Antibody Fv variants against a GntR family regulator from Solobacterium

The target was a GntR family transcriptional regulator from Solobacterium, possibly a single domain of it.

Target sequence: MSWEFRSDQAIYPQLVSIIKRRIVTGVYPAGSKLPSVRELAEESGVNPNTMQRALTGLEQEGLVYTQRTAGRFVSEDKSMLDGIKNEEAKSLTEGYYAKLKKLGYSKAEMIDFINMQGEE

Starting antibody Fv: VH: QVQLVQSGAEVKKPGASVKVSCKAFGYNSIYHAPHWVRQAPGQGLEWVGWIQPGLGRTNYAQKFQGRVTMTRDTSISTAYMELSRLRSDDTAVYYCARFALLEFALDIWGQGTMVTVSS VL: DIQMTQSPSSVSASVGDRVTIACRASESITDFLNWYQQRPGKAPQLLIYAASSLHSGVPSRFSGSGSGTDFTLTINSLQPEDFATYYCQQMFGEYETFGGGTKLEIK

Here is the predicted structure of the unmutated complex.
């Protein structure tokens, strides 16, 4: 599983974004046990303290939870995880719309640009 | 814009309970943990706890275990903190605050709710 | 709980002065250290996160440094609006804790 970090940006926000995406897309399945902080840090090459911070932050946003003696787990609430994914999609869409509107494009033209994209 | 608006001041007797509300505006609060922090008159800040989005798990400071209950009503973007068996030393301004994942900090604070406990 | 000790508890200074406020943790918190400014009668506002990163809109005269147990907040060329109380906060442990505060007063 690859970890790609830009060297000109802080690691913590990138790390959080990668783990969050893996959770909401099901690479880390709902209800599954996450690898340990040490294992994730070794796999990613990230400082263990930075990894612990990322997991603690994701817990405060409800994407993971801790069970004492058992470790950290991805949330079991699939509808909440889907909601988080949809909020990200909504944010990306708003950004796309706002930027292209400033260039003078209509909504219809923006839809045409999307229709021109190849499916993979 | 982005803000947290809290319920009004409360005056309570010892032994009573108080429930403070915190309504979020300008962002989708169902994906962000609200924190609660209090400040006794002339004193510093003291963390009370937070409530997790989704499953609603809570993390309370040890001194409030058994006396505090944090809840959320996502339909109205509102968080609540209830403190029971009030004592005079619970007199404080109670703040709610939003956890900011990318900063790992409390970036938006409510205006505070004064709770006065007097016999 | 991780204890946070701020010093000094108060400091008097003039506009244009440079002020340094210290915060010490009872055990290592790495860089999980935030600074907040609280003006009289107002809610706290986030100033610095991750020990040294400025929150959006915070003037560059504010800076933070430190890692582990010893941290500082520095304010260069004090302005009238900087007279407030400053709190550090750790978010490393299971329970979050604040320092006792440092009140910055006009001389």
């Amino acid at each position: 599983m690859s970890w790609e970090f830009r060297s000109d940006q802080a690691i913590y926000p990138q790390l959080v974004s990668i783990i969050k995406r893996r959770i909401v897309t099901g690479v880390y399945p709902a209800g599954s046990k996450l690898p340990s902080v040490r294992e994730l840090a070794e796999e990613s090459g990230v400082n263990p303290n930075t990894m612990q911070r990322a997991l603690t932050g994701l817990e405060q946003e409800g994407l993971v939870y801790t069970q004492r003696t058992a470790g950290r787990f991805v949330s079991e609430d699939k509808s909440m995880l889907d909601g988080i994914k949809n909020e990200e999609a909504k944010s990306l869409t708003e950004g796309y719309y706002a930027k292209l509107k400033k260039l003078g494009y209509s909504k219809a033209e923006m839809i045409d640009f999307i229709n021109m994209q190849g499916e993979e | 814009q982005v803000q947290l608006v809290q319920s009004g001041a409360e005056v309570k007797k010892p032994g009573a309970s108080v429930k403070v509300s915190c309504k979020a505006f300008g962002y989708n609060s169902i994906y962000h943990a609200p924190h609660w922090v209090r400040q006794a008159p002339g004193q510093g800040l003291e963390w009370v706890g937070w409530i997790q989005p989704g499953l609603g798990r809570t993390n309370y400071a040890q001194k409030f275990q058994g006396r505090v209950t944090m809840t959320r009503d996502t339909s109205i973007s509102t968080a609540y903190m209830e403190l029971s068996r009030l004592r005079s030393d619970d007199t404080a301004v109670y703040y709610c605050a939003r956890f900011a994942l990318l900063e790992f900090a409390l970036d938006i604070w409510g205006q505070g709710t004064m709770v006065t406990v007097s016999s | 709980d991780i204890q946070m000790t701020q010093s000094p508890s108060s400091v008097s200074a003039s506009v244009g002065d440079r002020v340094t406020i210290a915060c010490r943790a009872s055990e290592s918190i790495t860089d999980f250290l935030n600074w907040y400014q609280q003006r009289p009668g107002k809610a706290p506002q986030l100033l610095i996160y991750a020990a040294s990163s400025l929150h959006s809109g915070v003037p560059s005269r504010f800076s933070g440094s430190g890692s582990g147990t010893d941290f500082t907040l520095t304010i260069n060329s004090l302005q009238p609006e900087d007279f407030a109380t400053y709190y550090c906060q750790q978010m490393f442990g299971e329970y979050e804790t604040f320092g006792g505060g440092t009140k910055l007063e006009i001389k």

The site centred on the target helix from Asn49 to Glu61, flanked by helices bearing Tyr12 and Glu87 and a strand bearing Tyr65. Antibody residues are marked heavy or light, and unmarked residues belong to the target. Numbering runs sequentially along each chain. All structures and effects on binding were computed, and none was measured.

The starting Fv was the first baseline. Each round was compared with the baseline of the time and carried forward only if it did better.

1. Light T30E replaced a CDR-L1 threonine that rested against Asn49. Predicted binding was improved, and the variant became the baseline. The glutamate kept that contact and added a hydrogen bond to Asn49, while heavy Ala33 gained a backbone hydrogen bond with Gln60. A longer side chain able to accept a bond from an amide may have helped, as may the adjustment around Gln60.

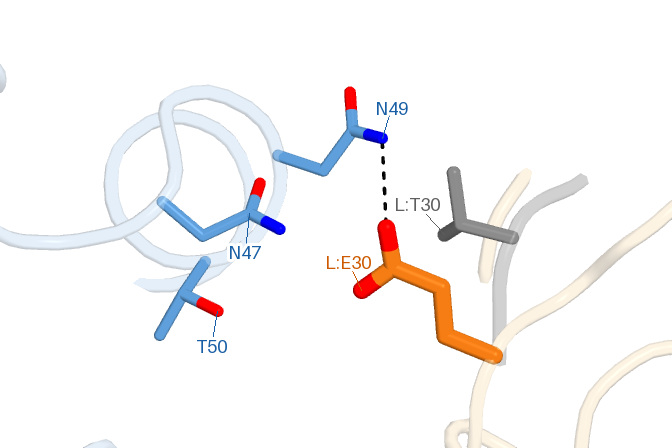
Light T30E is shown with Asn47, Asn49 and Thr50, the old side chain in gray, the new in orange and the target residues in blue. Each close-up shows one of several predicted models, with close polar atoms joined by dashes; the text follows the consensus of the predictions, so the two can differ.

2. Heavy W50S removed a CDR-H2 tryptophan lying against Gln60, and light E30F exchanged the glutamate bonded to Asn49. The pair came out far behind in the prediction. The serine made no lasting target contact, and the phenylalanine touched Asn49 but could not hydrogen-bond to it. Loss of the broad indole surface was a plausible cause, although this round did not separate the two replacements.

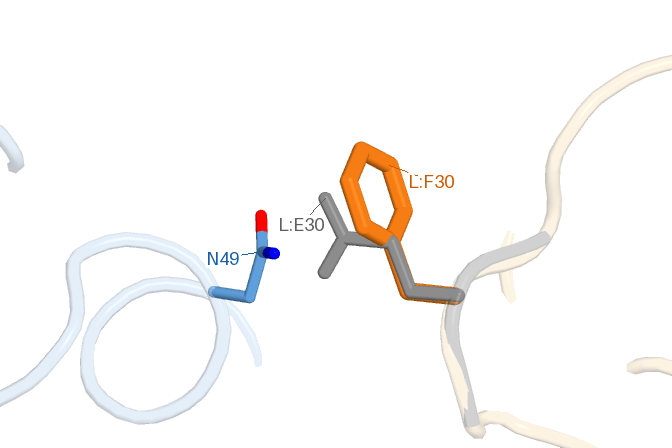
Light E30F is shown beside Asn49, with the old binder superimposed on the new pose.

3. Heavy L55D changed a CDR-H2 leucine touching Tyr65, while light F92G removed a CDR-L3 ring touching Asn49. The variant was more likely to bind, by the model, and both replacements entered the baseline. The aspartate held no steady contact, and the glycine only grazed Asn49 and Arg53. Heavy Gln52, however, traded a hydrogen bond to the Glu59 backbone for bonds to the backbone of Gln60 and Glu61, while heavy His32 lost its bond to Glu61. Shedding bulk may have let the Fv settle differently, but neither replacement could be credited alone.

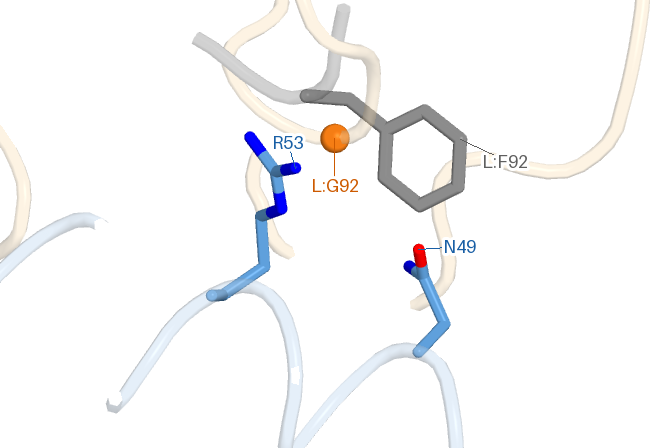
Light F92G is shown with Asn49 and Arg53.

4. Heavy Q52S and heavy G54E altered CDR-H2, where the glutamine bonded to the backbone of Gln60 and Glu61 and the glycine scarcely reached Met80. Predicted binding was greatly reduced. The serine managed only a glancing contact with Glu59, whereas the glutamate met Gly62 and hydrogen-bonded to Ser75. Serine was probably too short to take over the backbone bonds, though the loss of a flexible glycine may also have mattered.

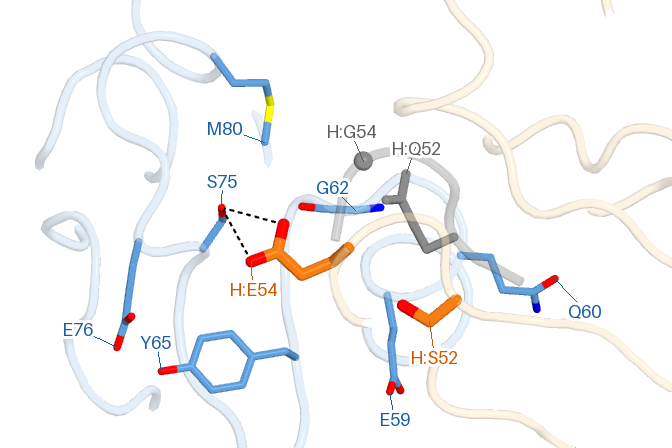
Heavy Q52S and G54E are shown among Glu59, Gln60, Gly62, Ser75 and Met80.

5. Light G93N added a side chain to a CDR-L3 glycine whose backbone hydrogen-bonded to Arg53. Predicted binding was essentially unchanged, so the baseline kept glycine. The asparagine preserved the backbone bond, and its amide apparently found nothing to add.

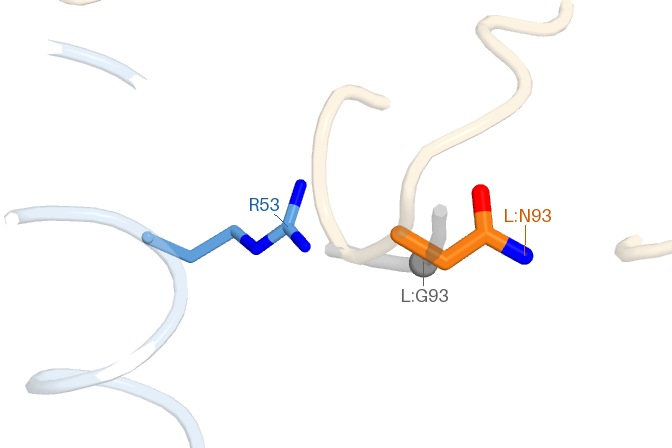
Light G93N is shown next to Arg53.

6. Heavy L101Y enlarged a CDR-H3 leucine that nestled among Val16, Gly57, Leu58 and Glu61 and bonded through its backbone to Tyr12. By the model, this variant was less likely to bind. The tyrosine kept the backbone bond and gained a hydrogen bond to Lys20, but lost contact with Gly57 and Leu58. A branched aliphatic side chain seemed to fit between the helices better than a long, flat ring.

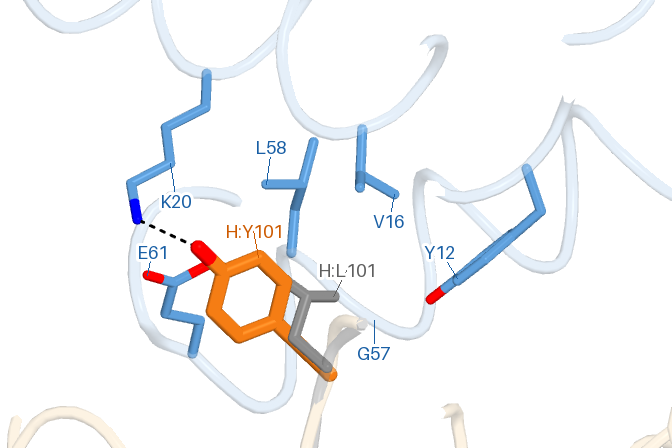
Heavy L101Y is shown with Tyr12, Val16, Lys20, Gly57, Leu58 and Glu61.

7. Heavy F99Y added a hydroxyl to a CDR-H3 ring lying over Gly57 and Gln60. It came out behind in the prediction. The tyrosine touched the same residues, so the contacts did not explain the loss. One possibility was the cost of burying a hydroxyl without a partner.

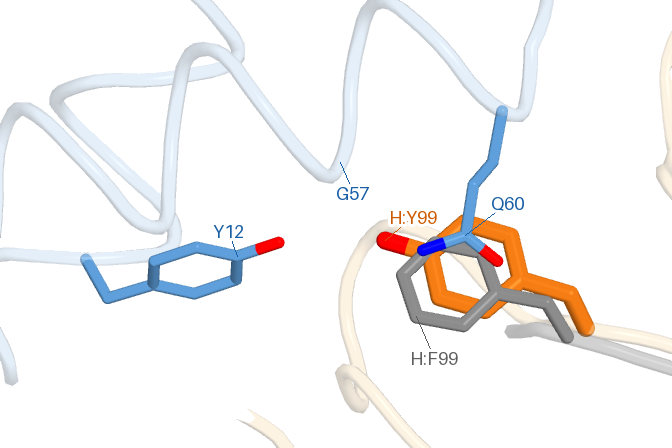
Heavy F99Y is shown with Tyr12, Gly57 and Gln60.

8. Heavy W50N put a small amide in place of the indole, which now covered Glu59 and Gln60. Predicted binding fell sharply. The asparagine hardly reached Gln60, and heavy Gln52 lost its bonds to the backbone of Gln60 and Glu61. This single replacement suggested that the tryptophan both supplied packing surface and helped position its neighbour, consistent with round 2.

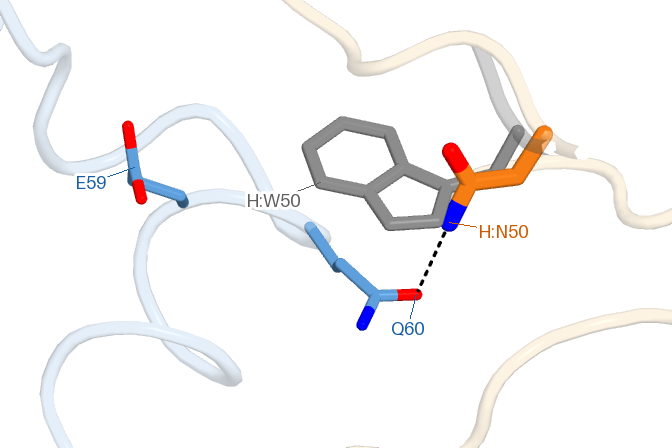
Heavy W50N is shown beside Glu59 and Gln60.

9. Heavy F99N exchanged the ring over Gly57 and Gln60 for a short polar side chain. Predicted binding was reduced. The asparagine hydrogen-bonded to Gln60 but no longer touched Gly57. Glycine leaves a flat patch on a helix, and this result, taken with round 7, suggested that a wholly nonpolar ring suited the patch best.

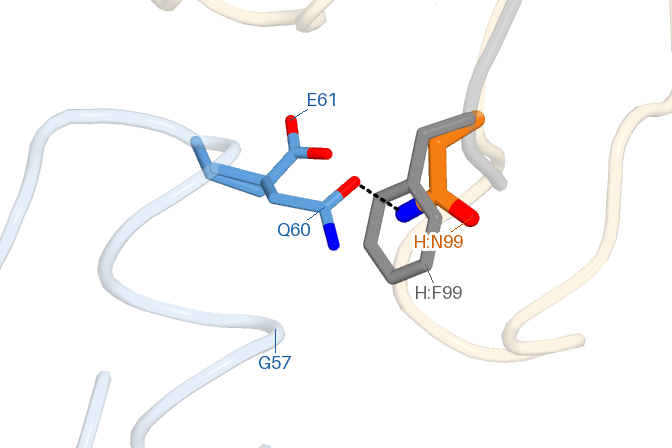
Heavy F99N is shown with Gly57, Gln60 and Glu61.

10. Heavy H35L replaced a CDR-H1 histidine that hydrogen-bonded to Gln60. The model rated the variant much less likely to bind. The leucine only brushed Gln60, and heavy Ala33 and heavy Gln52 also lost their hydrogen bonds to that residue. The histidine appeared to support a polar network that a hydrocarbon side chain could not maintain.

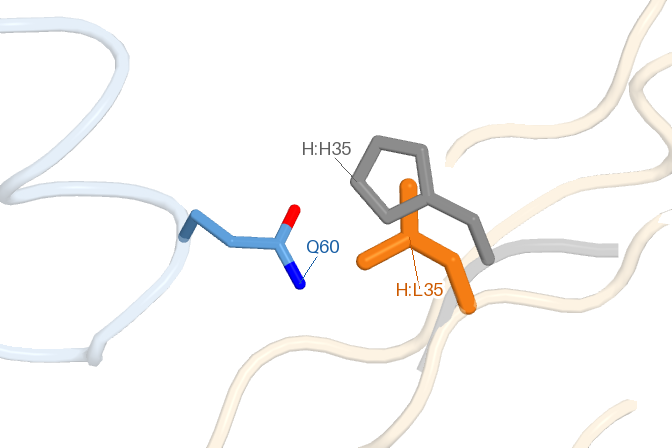
Heavy H35L is shown next to Gln60.

11. Light E30G removed the glutamate side chain, which in this baseline bonded to Asn47 and Thr50. The prediction was about level, and glutamate was retained. Glycine made no persistent contact, so those bonds seemed to be worth little, perhaps because water competed for them. The gain in round 1 may therefore have owed as much to removing threonine as to adding a hydrogen bond.

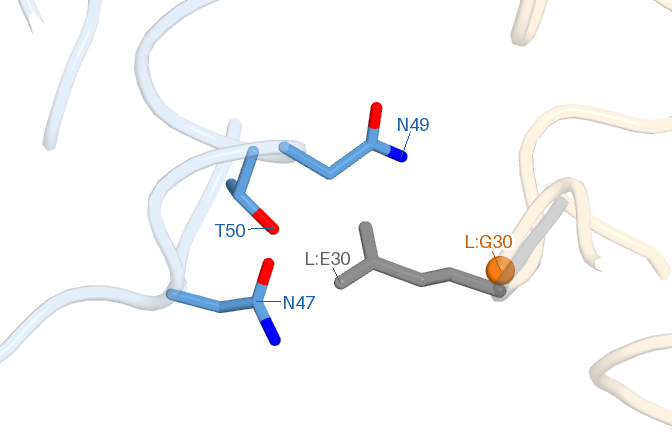
Light E30G is shown with Asn47, Asn49 and Thr50.

12. Light G93V placed a branched, nonpolar side chain on the glycine whose backbone bonded to Arg53. The variant came out ahead in the prediction and became the baseline. The valine gave up that bond and leaned against Gln52. Since asparagine had made no difference here, the benefit probably came from compact hydrophobic packing on the glutamine.

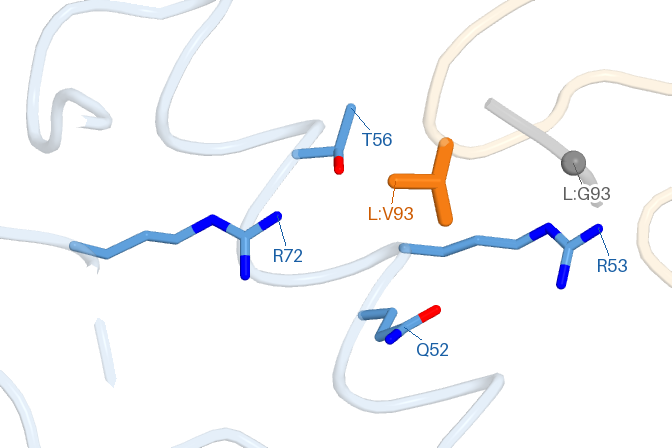
Light G93V is shown with Gln52, Arg53, Thr56 and Arg72, the old binder superimposed on the new pose.

13. Heavy N28D changed a CDR-H1 asparagine that lightly touched Glu87, and heavy F104L changed a CDR-H3 ring set against Tyr12 and Arg53. Together they reduced predicted binding. The leucine kept both partners, but the aspartate had no stable contact, and heavy Tyr31 no longer touched Glu87. Repulsion between the new carboxylate and Glu87 was a reasonable explanation, though that replacement was not tested alone.

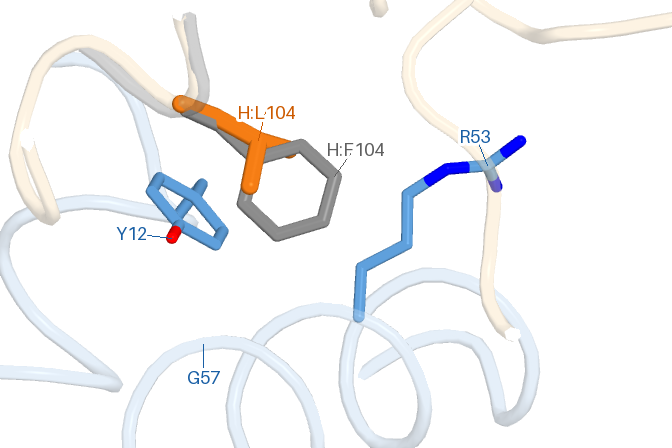
Heavy F104L is shown with Tyr12, Arg53 and Gly57.

14. Heavy R57L replaced a CDR-H2 arginine lying against Tyr65, and light G92T enlarged a glycine that skimmed Arg53 and Thr56. The prediction put this variant far behind. Neither new residue held a target contact, although light Val93 gained one with Thr56. The loss could have reflected the missing arginine contact with the aromatic ring, a CDR-L3 conformation less suited to threonine, or both.

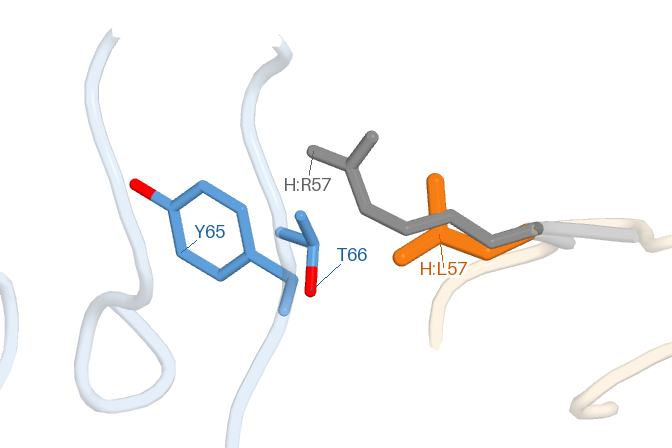
Heavy R57L is shown beside Tyr65 and Thr66.

15. Heavy F104S cut the ring against Tyr12 and Arg53 down to a serine. Predicted binding stayed about the same, and the baseline stood. The serine still touched Tyr12, and light Val93 picked up a contact with Arg53, possibly in compensation. The ring thus seemed dispensable, which pointed toward heavy N28D as the liability in round 13 without proving it.

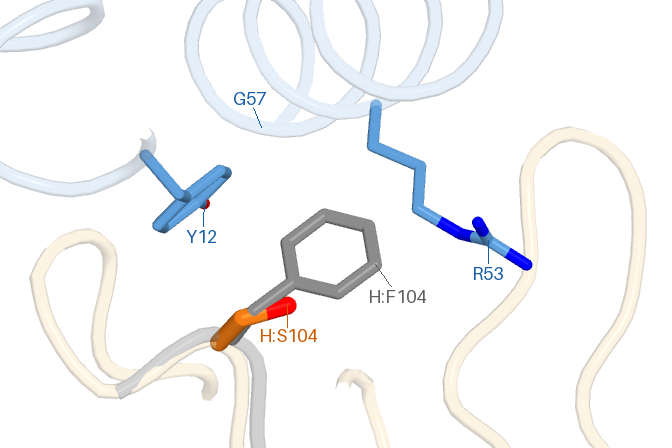
Heavy F104S is shown with Tyr12, Arg53 and Gly57.

The best design was the baseline set in round 12, carrying heavy L55D with light T30E, F92G and G93V. Its predicted binding was greatly improved over the start, and its interface was modelled with confidence.

Final design: VH: QVQLVQSGAEVKKPGASVKVSCKAFGYNSIYHAPHWVRQAPGQGLEWVGWIQPGDGRTNYAQKFQGRVTMTRDTSISTAYMELSRLRSDDTAVYYCARFALLEFALDIWGQGTMVTVSS VL: DIQMTQSPSSVSASVGDRVTIACRASESIEDFLNWYQQRPGKAPQLLIYAASSLHSGVPSRFSGSGSGTDFTLTINSLQPEDFATYYCQQMGVEYETFGGGTKLEIK

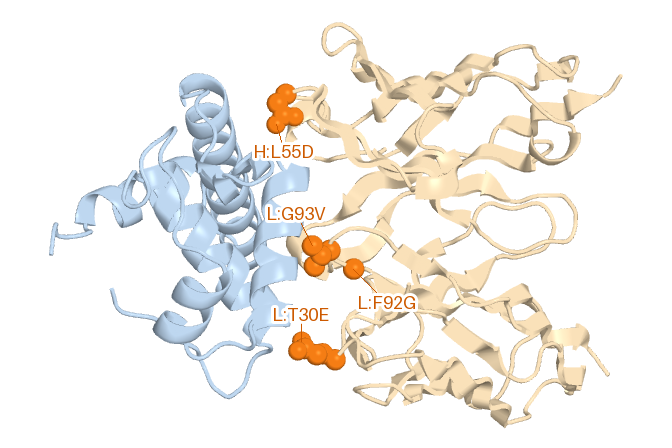
The whole final complex is shown with the target in pale blue, the binder in pale orange and the side chains that differ from the start as orange spheres.

The predictions favored a heavy chain fitted closely around Gln60 and its neighbours. This called for a hydrogen-bonding histidine at heavy 35, a broad tryptophan at heavy 50, a nonpolar ring at heavy 99 and a leucine between the helices at heavy 101. Paired replacements also supported, less firmly, a glutamine reaching the target backbone from heavy 52 and an arginine against Tyr65 at heavy 57.

Around that core, the predictions preferred a compact hydrophobic residue at light 93, and glycine at light 92 together with aspartate at heavy 55. Light 30 and heavy 104 tolerated much smaller residues. The changes to avoid were shrinking the core side chains, trading their packing for an extra hydrogen bond and, more tentatively, placing a negative charge near Glu87.